Engineer: The target is the endoribonuclease YbeY from Berkelbacteria bacterium: MSHVIELVEDVRSPVSHDVLAKHLRQILDANFHQFATVEVLMTTDAKIQELNRIHRAKDTVTDVLSFPTAIDSEQGLVVPELTKTVYLGTIVISIPQAKRQIGHFGQDLSAEVLGLAEHGLRHLLGHDHDEDGQWKE

The starting binder is a nanobody: QVQLQESGGGLVQPGGSLRLSCAASGSISSFSLIGWYRQPPGKQREWVATIFRAGTTLYADSVKGRFAISRDNAKNTVYLQMNDLKPEDTAVYYCNAYKAGKESWGQGTQVTVSS

A model of the two together, with the target as the first chain:
Amino acid sequence: MSHVIELVEDVRSPVSHDVLAKHLRQILDANFHQFATVEVLMTTDAKIQELNRIHRAKDTVTDVLSFPTAIDSEQGLVVPELTKTVYLGTIVISIPQAKRQIGHFGQDLSAEVLGLAEHGLRHLLGHDHDEDGQWKE
Amino acid sequence: QVQLQESGGGLVQPGGSLRLSCAASGSISSFSLIGWYRQPPGKQREWVATIFRAGTTLYADSVKGRFAISRDNAKNTVYLQMNDLKPEDTAVYYCNAYKAGKESWGQGTQVTVSS
Repeated sequence: MSHVIELVEDVRSPVSHDVLAKHLRQILDANFHQFATVEVLMTTDAKIQELNRIHRAKDTVTDVLSFPTAIDSEQGLVVPELTKTVYLGTIVISIPQAKRQIGHFGQDLSAEVLGLAEHGLRHLLGHDHDEDGQWKE
Repeated sequence: QVQLQESGGGLVQPGGSLRLSCAASGSISSFSLIGWYRQPPGKQREWVATIFRAGTTLYADSVKGRFAISRDNAKNTVYLQMNDLKPEDTAVYYCNAYKAGKESWGQGTQVTVSS
């Protein structure tokens, strides 16, 4: 069993799946006691702006968003039986925005995107659920 | 590029339920996001729900707890289960899919909630 990192490419990722997964697994190994599943979506300015608007009430492009797995009011932590991993949620990255901000987390596009993915994962790991299973954002 | 076809709309009484379907011409497992939007009479189109490829779901506050989005990859279909329907849920419902940076829209299905 290992942590599962799913890469989804609306925009071509500057980081291979193997490199991304190795980086994020190291963080998960240090910070999470169970095997986890995390999705990383590489996307456009337009899509991340829409997600930012509808979920954060900010109508602007941003570099990364994190969407934790929803827990319904029945107070259940959903663990997929087939994978035996805890699904943490989805990290969304704008590749065009990452290009414009190279130097913030890394000195080239690949390193910048890895830094954004790490930042997004730390947000997922730092979120707690309230007693009703709702996200505390 | 991708063809989307909504179905399952109709006339329903307040408190009733409907299940909308969105059938895709290609494999839905390749879409990064699939969502539902609606356009109430005389209003702008508004977001309702999204499902990410790996299954994360998001809902507008106005439908949270009443609507559920789901997918069936084997049938290439996404669903919107709508429960406890209210007159303000009356709208044309559109499905929307995102693949490889490109957005596709269906033609819509009418939902009317009326006593």

Where do they meet?

Analyst: The target offers strand residues V8, E39, L41, F67, T90 and V92, helical K47, E50, L51 and I54, and loop residues D10, T44 and Y87. The nanobody, numbered sequentially, uses all three CDRs and some framework. The structures here are models, so every effect on binding is a prediction, not a measurement.

Engineer: The first trial swaps binder R to I at position 53 and A to Y at position 100. R53, in CDR2, rests against target V8, and the backbone of A100, in CDR3, hydrogen-bonds to target D10. What happens?

Analyst: The pair is predicted to be strongly deleterious. No reliable pose emerges, and either swap could be responsible.

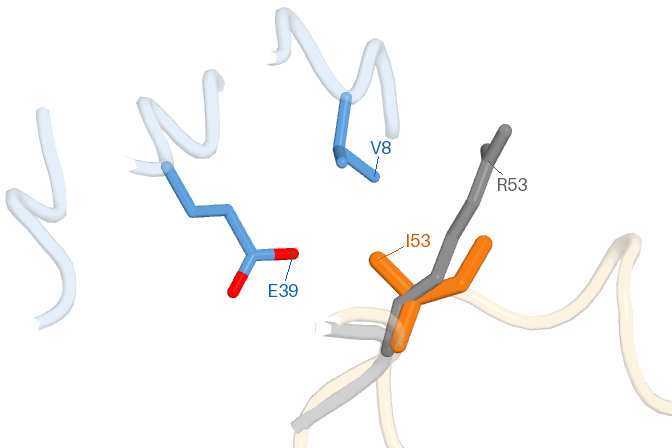
R to I at position 53 near target V8 and E39, with the old side chain gray, the new one orange and target residues blue. Throughout, dashed lines are the polar contacts of just the one model drawn; a bond that most other predictions lack is treated as absent in the text.

Engineer: What about F to W at position 52 with R to F at position 53? Binder F52, also in CDR2, packs against target L41, L51, F67, T90 and V92.

Analyst: The modelled interaction gets much weaker, with no dependable placement. Tryptophan might crowd that largely nonpolar patch, but this trial cannot separate the swaps.

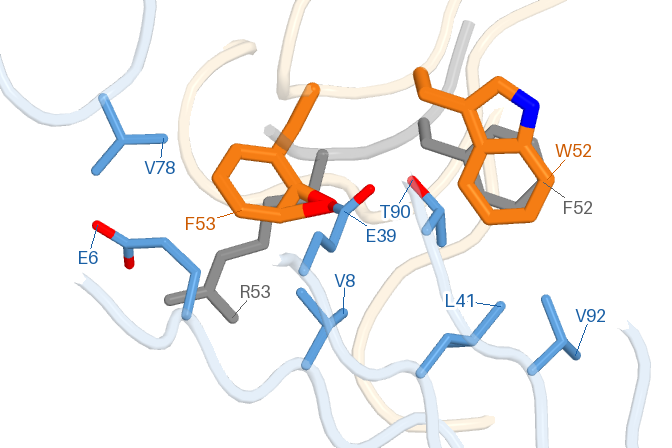
F to W at position 52 and R to F at position 53, near target V8, E39, L41 and V92.

Engineer: And F to L at position 52 alone, on that same patch?

Analyst: This is expected to be a far weaker binder, and its pose is uncertain. Leucine is hydrophobic too, so the size and flat shape of the ring probably matter.

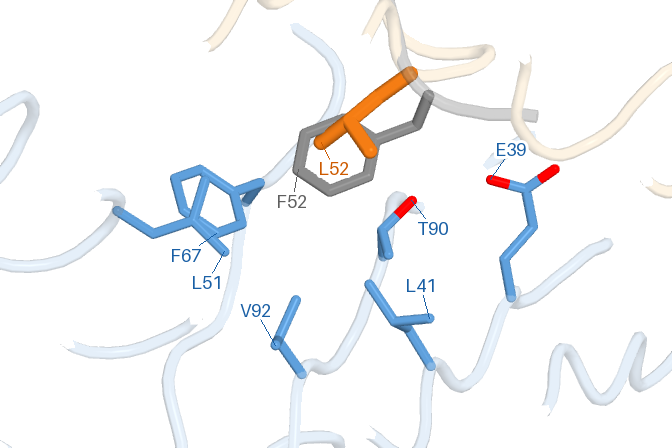
F to L at position 52, near target L41, L51, F67 and V92.

Engineer: Next come L to F at position 33 and K to S at position 99. Binder L33, in CDR1, lies against target L41 and K47, while K99, in CDR3, only grazes D10.

Analyst: Together they are predicted to be highly deleterious, leaving no trustworthy pose. A rigid ring may fit poorly at 33, though the lost lysine could also matter.

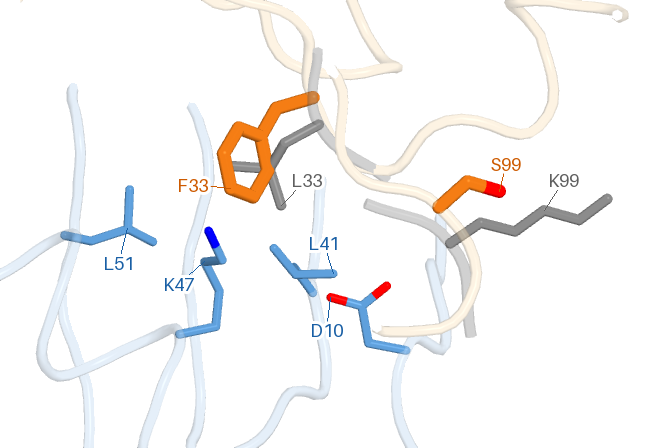
L to F at position 33 and K to S at position 99, near target D10, L41 and K47.

Engineer: How does R to E at position 53 fare, at the contact with target V8?

Analyst: The modelled interaction gets far weaker and the placement becomes unreliable. Target E39 is nearby, so repulsion between carboxylates is a plausible cause.

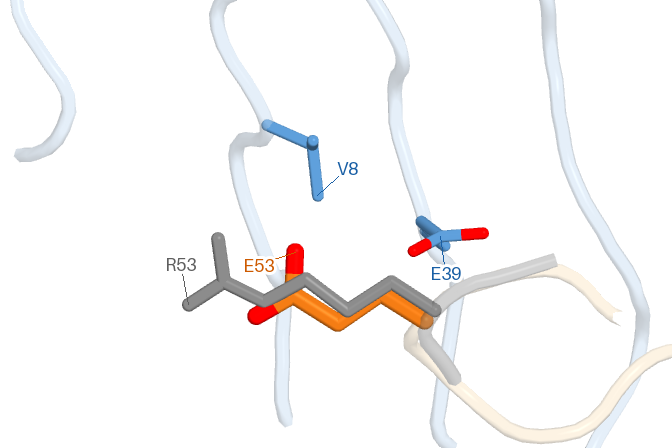
R to E at position 53, near target V8 and E39.

Engineer: Suppose we swap F to Y at position 52, adding a hydroxyl to the ring on the nonpolar patch?

Analyst: That is predicted to be strongly deleterious, with no convincing pose. The hydroxyl may lack room, or be costly to bury without a partner.

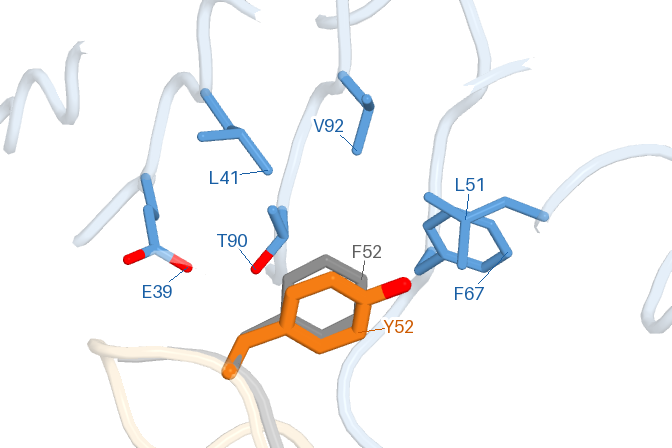
F to Y at position 52, laid onto the earlier design's pose, near target L41, L51, F67 and V92.

Engineer: What about R to F at position 53 by itself, where arginine meets target V8?

Analyst: It is predicted to be neutral, so the parent sequence, our best so far, stays. Phenylalanine also packs against V8, suggesting that a broad packing surface can serve without positive charge. That makes W52 the likelier problem in the earlier pair.

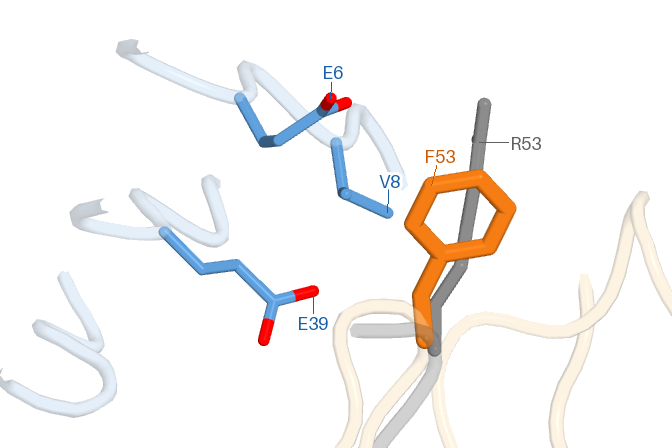
R to F at position 53, near target E6, V8 and E39.

Engineer: Now A to N at position 54 and G to L at position 101. Binder A54, in CDR2, touches target E39 and Y87, with a backbone hydrogen bond to E39. G101, in CDR3, just brushes D10.

Analyst: The variant is expected to be a much weaker binder. Without a credible pose, there are no contacts to explain why.

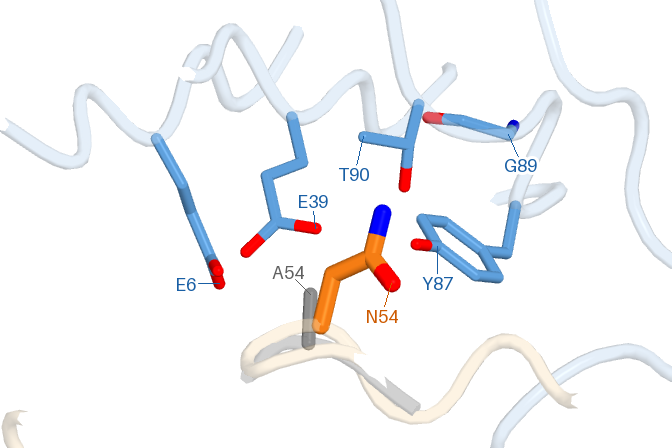
A to N at position 54, laid onto the earlier design's pose, near target E6, E39 and Y87.

Engineer: And S to K at position 32 with K to S at position 99? Binder S32, in CDR1, hydrogen-bonds to target D10, which K99 hardly reaches.

Analyst: The modelled interaction gets much weaker, and no pose is well supported. Lysine may be too long to replace serine's bond, but S99 appears in both unfavorable pairs that touch it and remains a suspect.

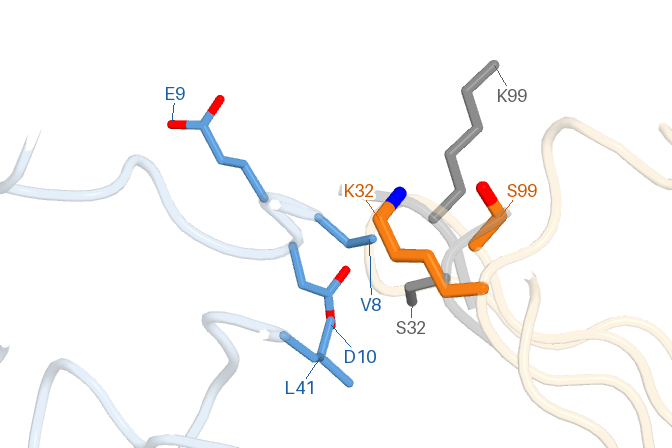
S to K at position 32 and K to S at position 99, near target V8, D10 and L41.

Engineer: What does A to G at position 100 do, where the backbone bonds to target D10?

Analyst: It is predicted to be beneficial and enters the parent sequence. The same bond remains, so the contacts don't explain the gain. Glycine may let the loop adopt that geometry with less strain.

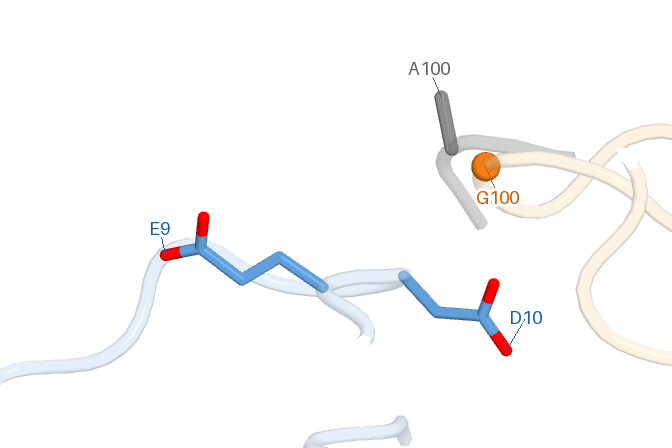
A to G at position 100, near target E9 and D10.

Engineer: Next are A to M at position 54, against target E39 and Y87, and E to D at position 103. Binder E103, in CDR3, sits near the like-charged target E50.

Analyst: The result is expected to be a stronger binder, and both swaps carry forward. M54 keeps alanine's contacts and reaches target E6. D103 lightly touches K47, no longer crowding E50, and binder L33 gains packing against L51. Extra packing and reduced repulsion could both contribute.

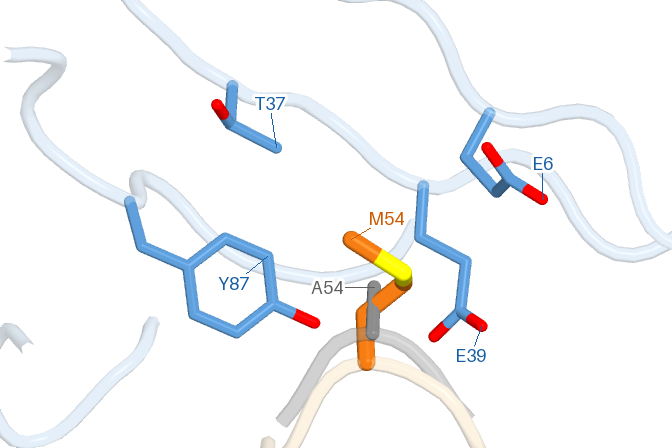
A to M at position 54, near target E6, T37, E39 and Y87.

Engineer: What about G to L at position 55 and D to R at position 103? Binder G55, in CDR2, skims target Y87, as D103 does K47.

Analyst: The modelled interaction gets much weaker. L55 packs against Y87 and R103 forms a salt bridge with E50, but R103 also approaches the positive K47, and binder L33 loses L51. Repulsion or the loss of glycine's flexibility may outweigh the new contacts.

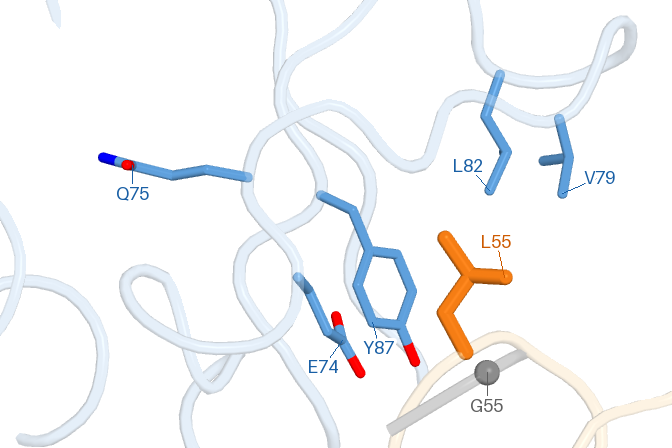
G to L at position 55, near target V79, L82 and Y87.

Engineer: Then S to R at position 32 and L to V at position 58? Binder S32 now touches target L41 as well as bonding to D10, and L58, in CDR2, leans on F67.

Analyst: They are predicted to be strongly deleterious, and the binder has no reliable placement. Arginine may be too large, or valine too short to reach F67.

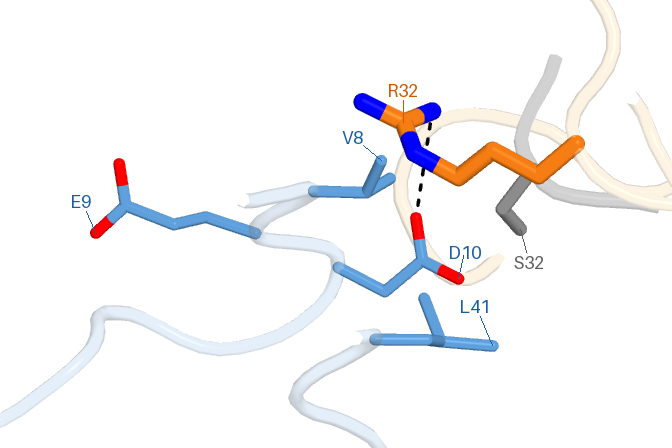
S to R at position 32, near target V8, D10 and L41.

Engineer: Consider L to M at position 33 and T to G at position 56. Binder L33 contacts target K47 and L51. T56, in CDR2, packs against F67 and hydrogen-bonds to Y87 and T90.

Analyst: This pair is predicted to be beneficial and joins the parent sequence. M33 retains K47 and L51, but G56 only grazes Y87, and binder F52 loses L41, L51 and V92. The contacts don't account for the improvement, though more flexible residues might ease the fit.

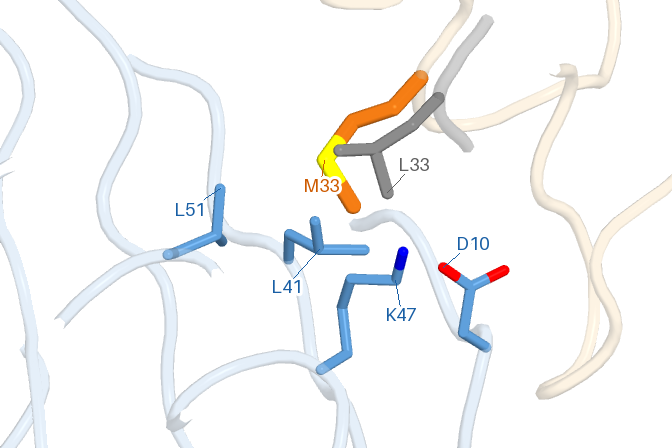
L to M at position 33, near target L41, K47 and L51.

Engineer: How about S to H at position 32 with F to W at position 52? S32 still meets target D10 and L41, while F52 now rests on F67 and T90.

Analyst: This is expected to be a far weaker binder. W52 keeps those partners, but H32 trades its own for V8. Binder Y37 loses its hydrogen bond to E50, M33 leaves K47, and R53 exchanges V8 packing for a salt bridge with E39. The added bulk probably disturbs the wider interface.

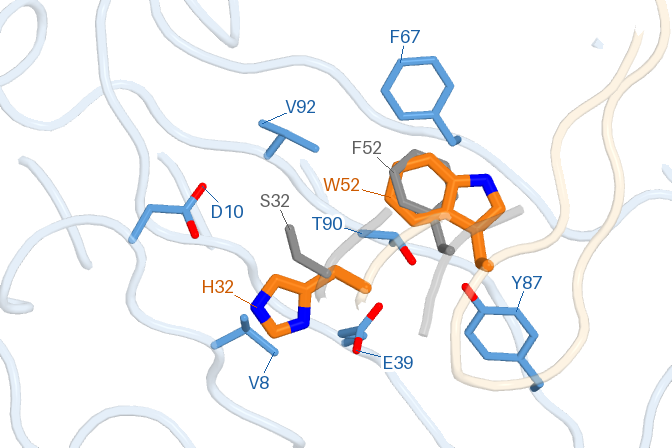
F to W at position 52 and S to H at position 32, near target V8, D10, F67 and T90.

Engineer: And R to I at position 53 on its own, against target V8?

Analyst: The modelled interaction gets weaker. I53 still touches V8, and binder W47 and L58 gain target H55, so the contacts offer no clear cause. A short, branched side chain may cover this spot less well than arginine or phenylalanine.

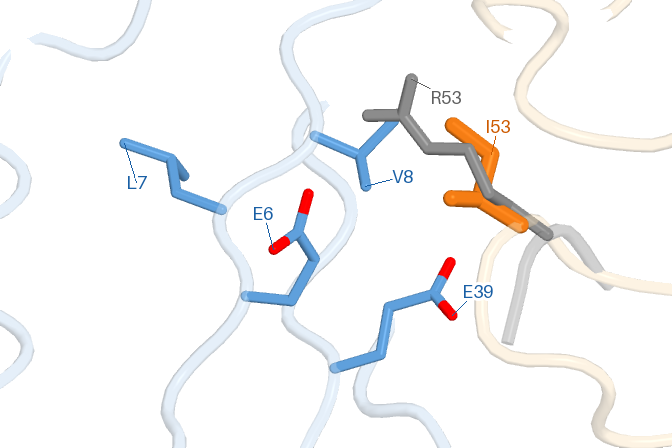
R to I at position 53, near target E6, V8 and E39.

Engineer: What about F to S at position 52, at the contact with target F67 and T90?

Analyst: It is predicted to be highly deleterious. S52 makes no lasting contact and the pose shifts, separating binder S32 from D10 and R53 from V8, and breaking M54's backbone bond to E39. The ring likely helps position the whole binder.

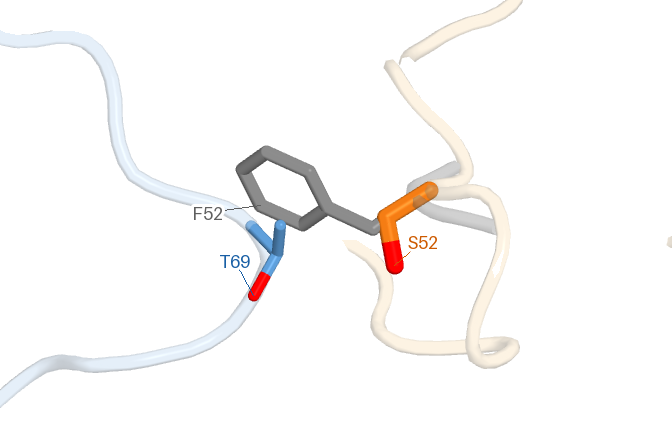
F to S at position 52 near target T69, with the old binder laid onto the new pose.

Engineer: Which design is best overall?

Analyst: It carries M33, M54, G56, G100 and D103, has a confidently modelled interface, and is expected to be a much stronger binder than the start: QVQLQESGGGLVQPGGSLRLSCAASGSISSFSMIGWYRQPPGKQREWVATIFRMGGTLYADSVKGRFAISRDNAKNTVYLQMNDLKPEDTAVYYCNAYKGGKDSWGQGTQVTVSS

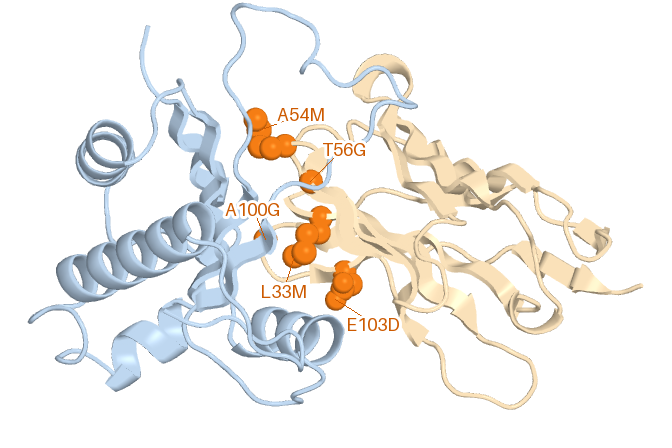
The final complex, with the target pale blue, the binder pale orange and side chains that differ from the start as orange spheres.

Engineer: So what does this target want from a binder?

Analyst: The predictions favor phenylalanine at binder position 52, against target F67 and T90, with L58 also on F67. Around target D10, they favor a small hydrogen-bonding S32 and a flexible G100, with Y98 packing against D10 and K47 and bonding to T44. Target V8 suits arginine or phenylalanine at 53.

Methionines at 33 and 54, glycine at 56 and aspartate at 103 are favored too, though each arrives in a pair. M33 covers target K47 and L51, M54 spans E6, E39 and Y87, and D103 ends in a salt bridge with K47. Framework Y37 bonds to target E50, and W47 covers I54.

The predictions argue against leucine, tyrosine, serine and probably tryptophan at 52, and against glutamate or isoleucine at 53. Less certainly, because they come from paired swaps, bulky residues at 32 and arginine at 103 are also best avoided.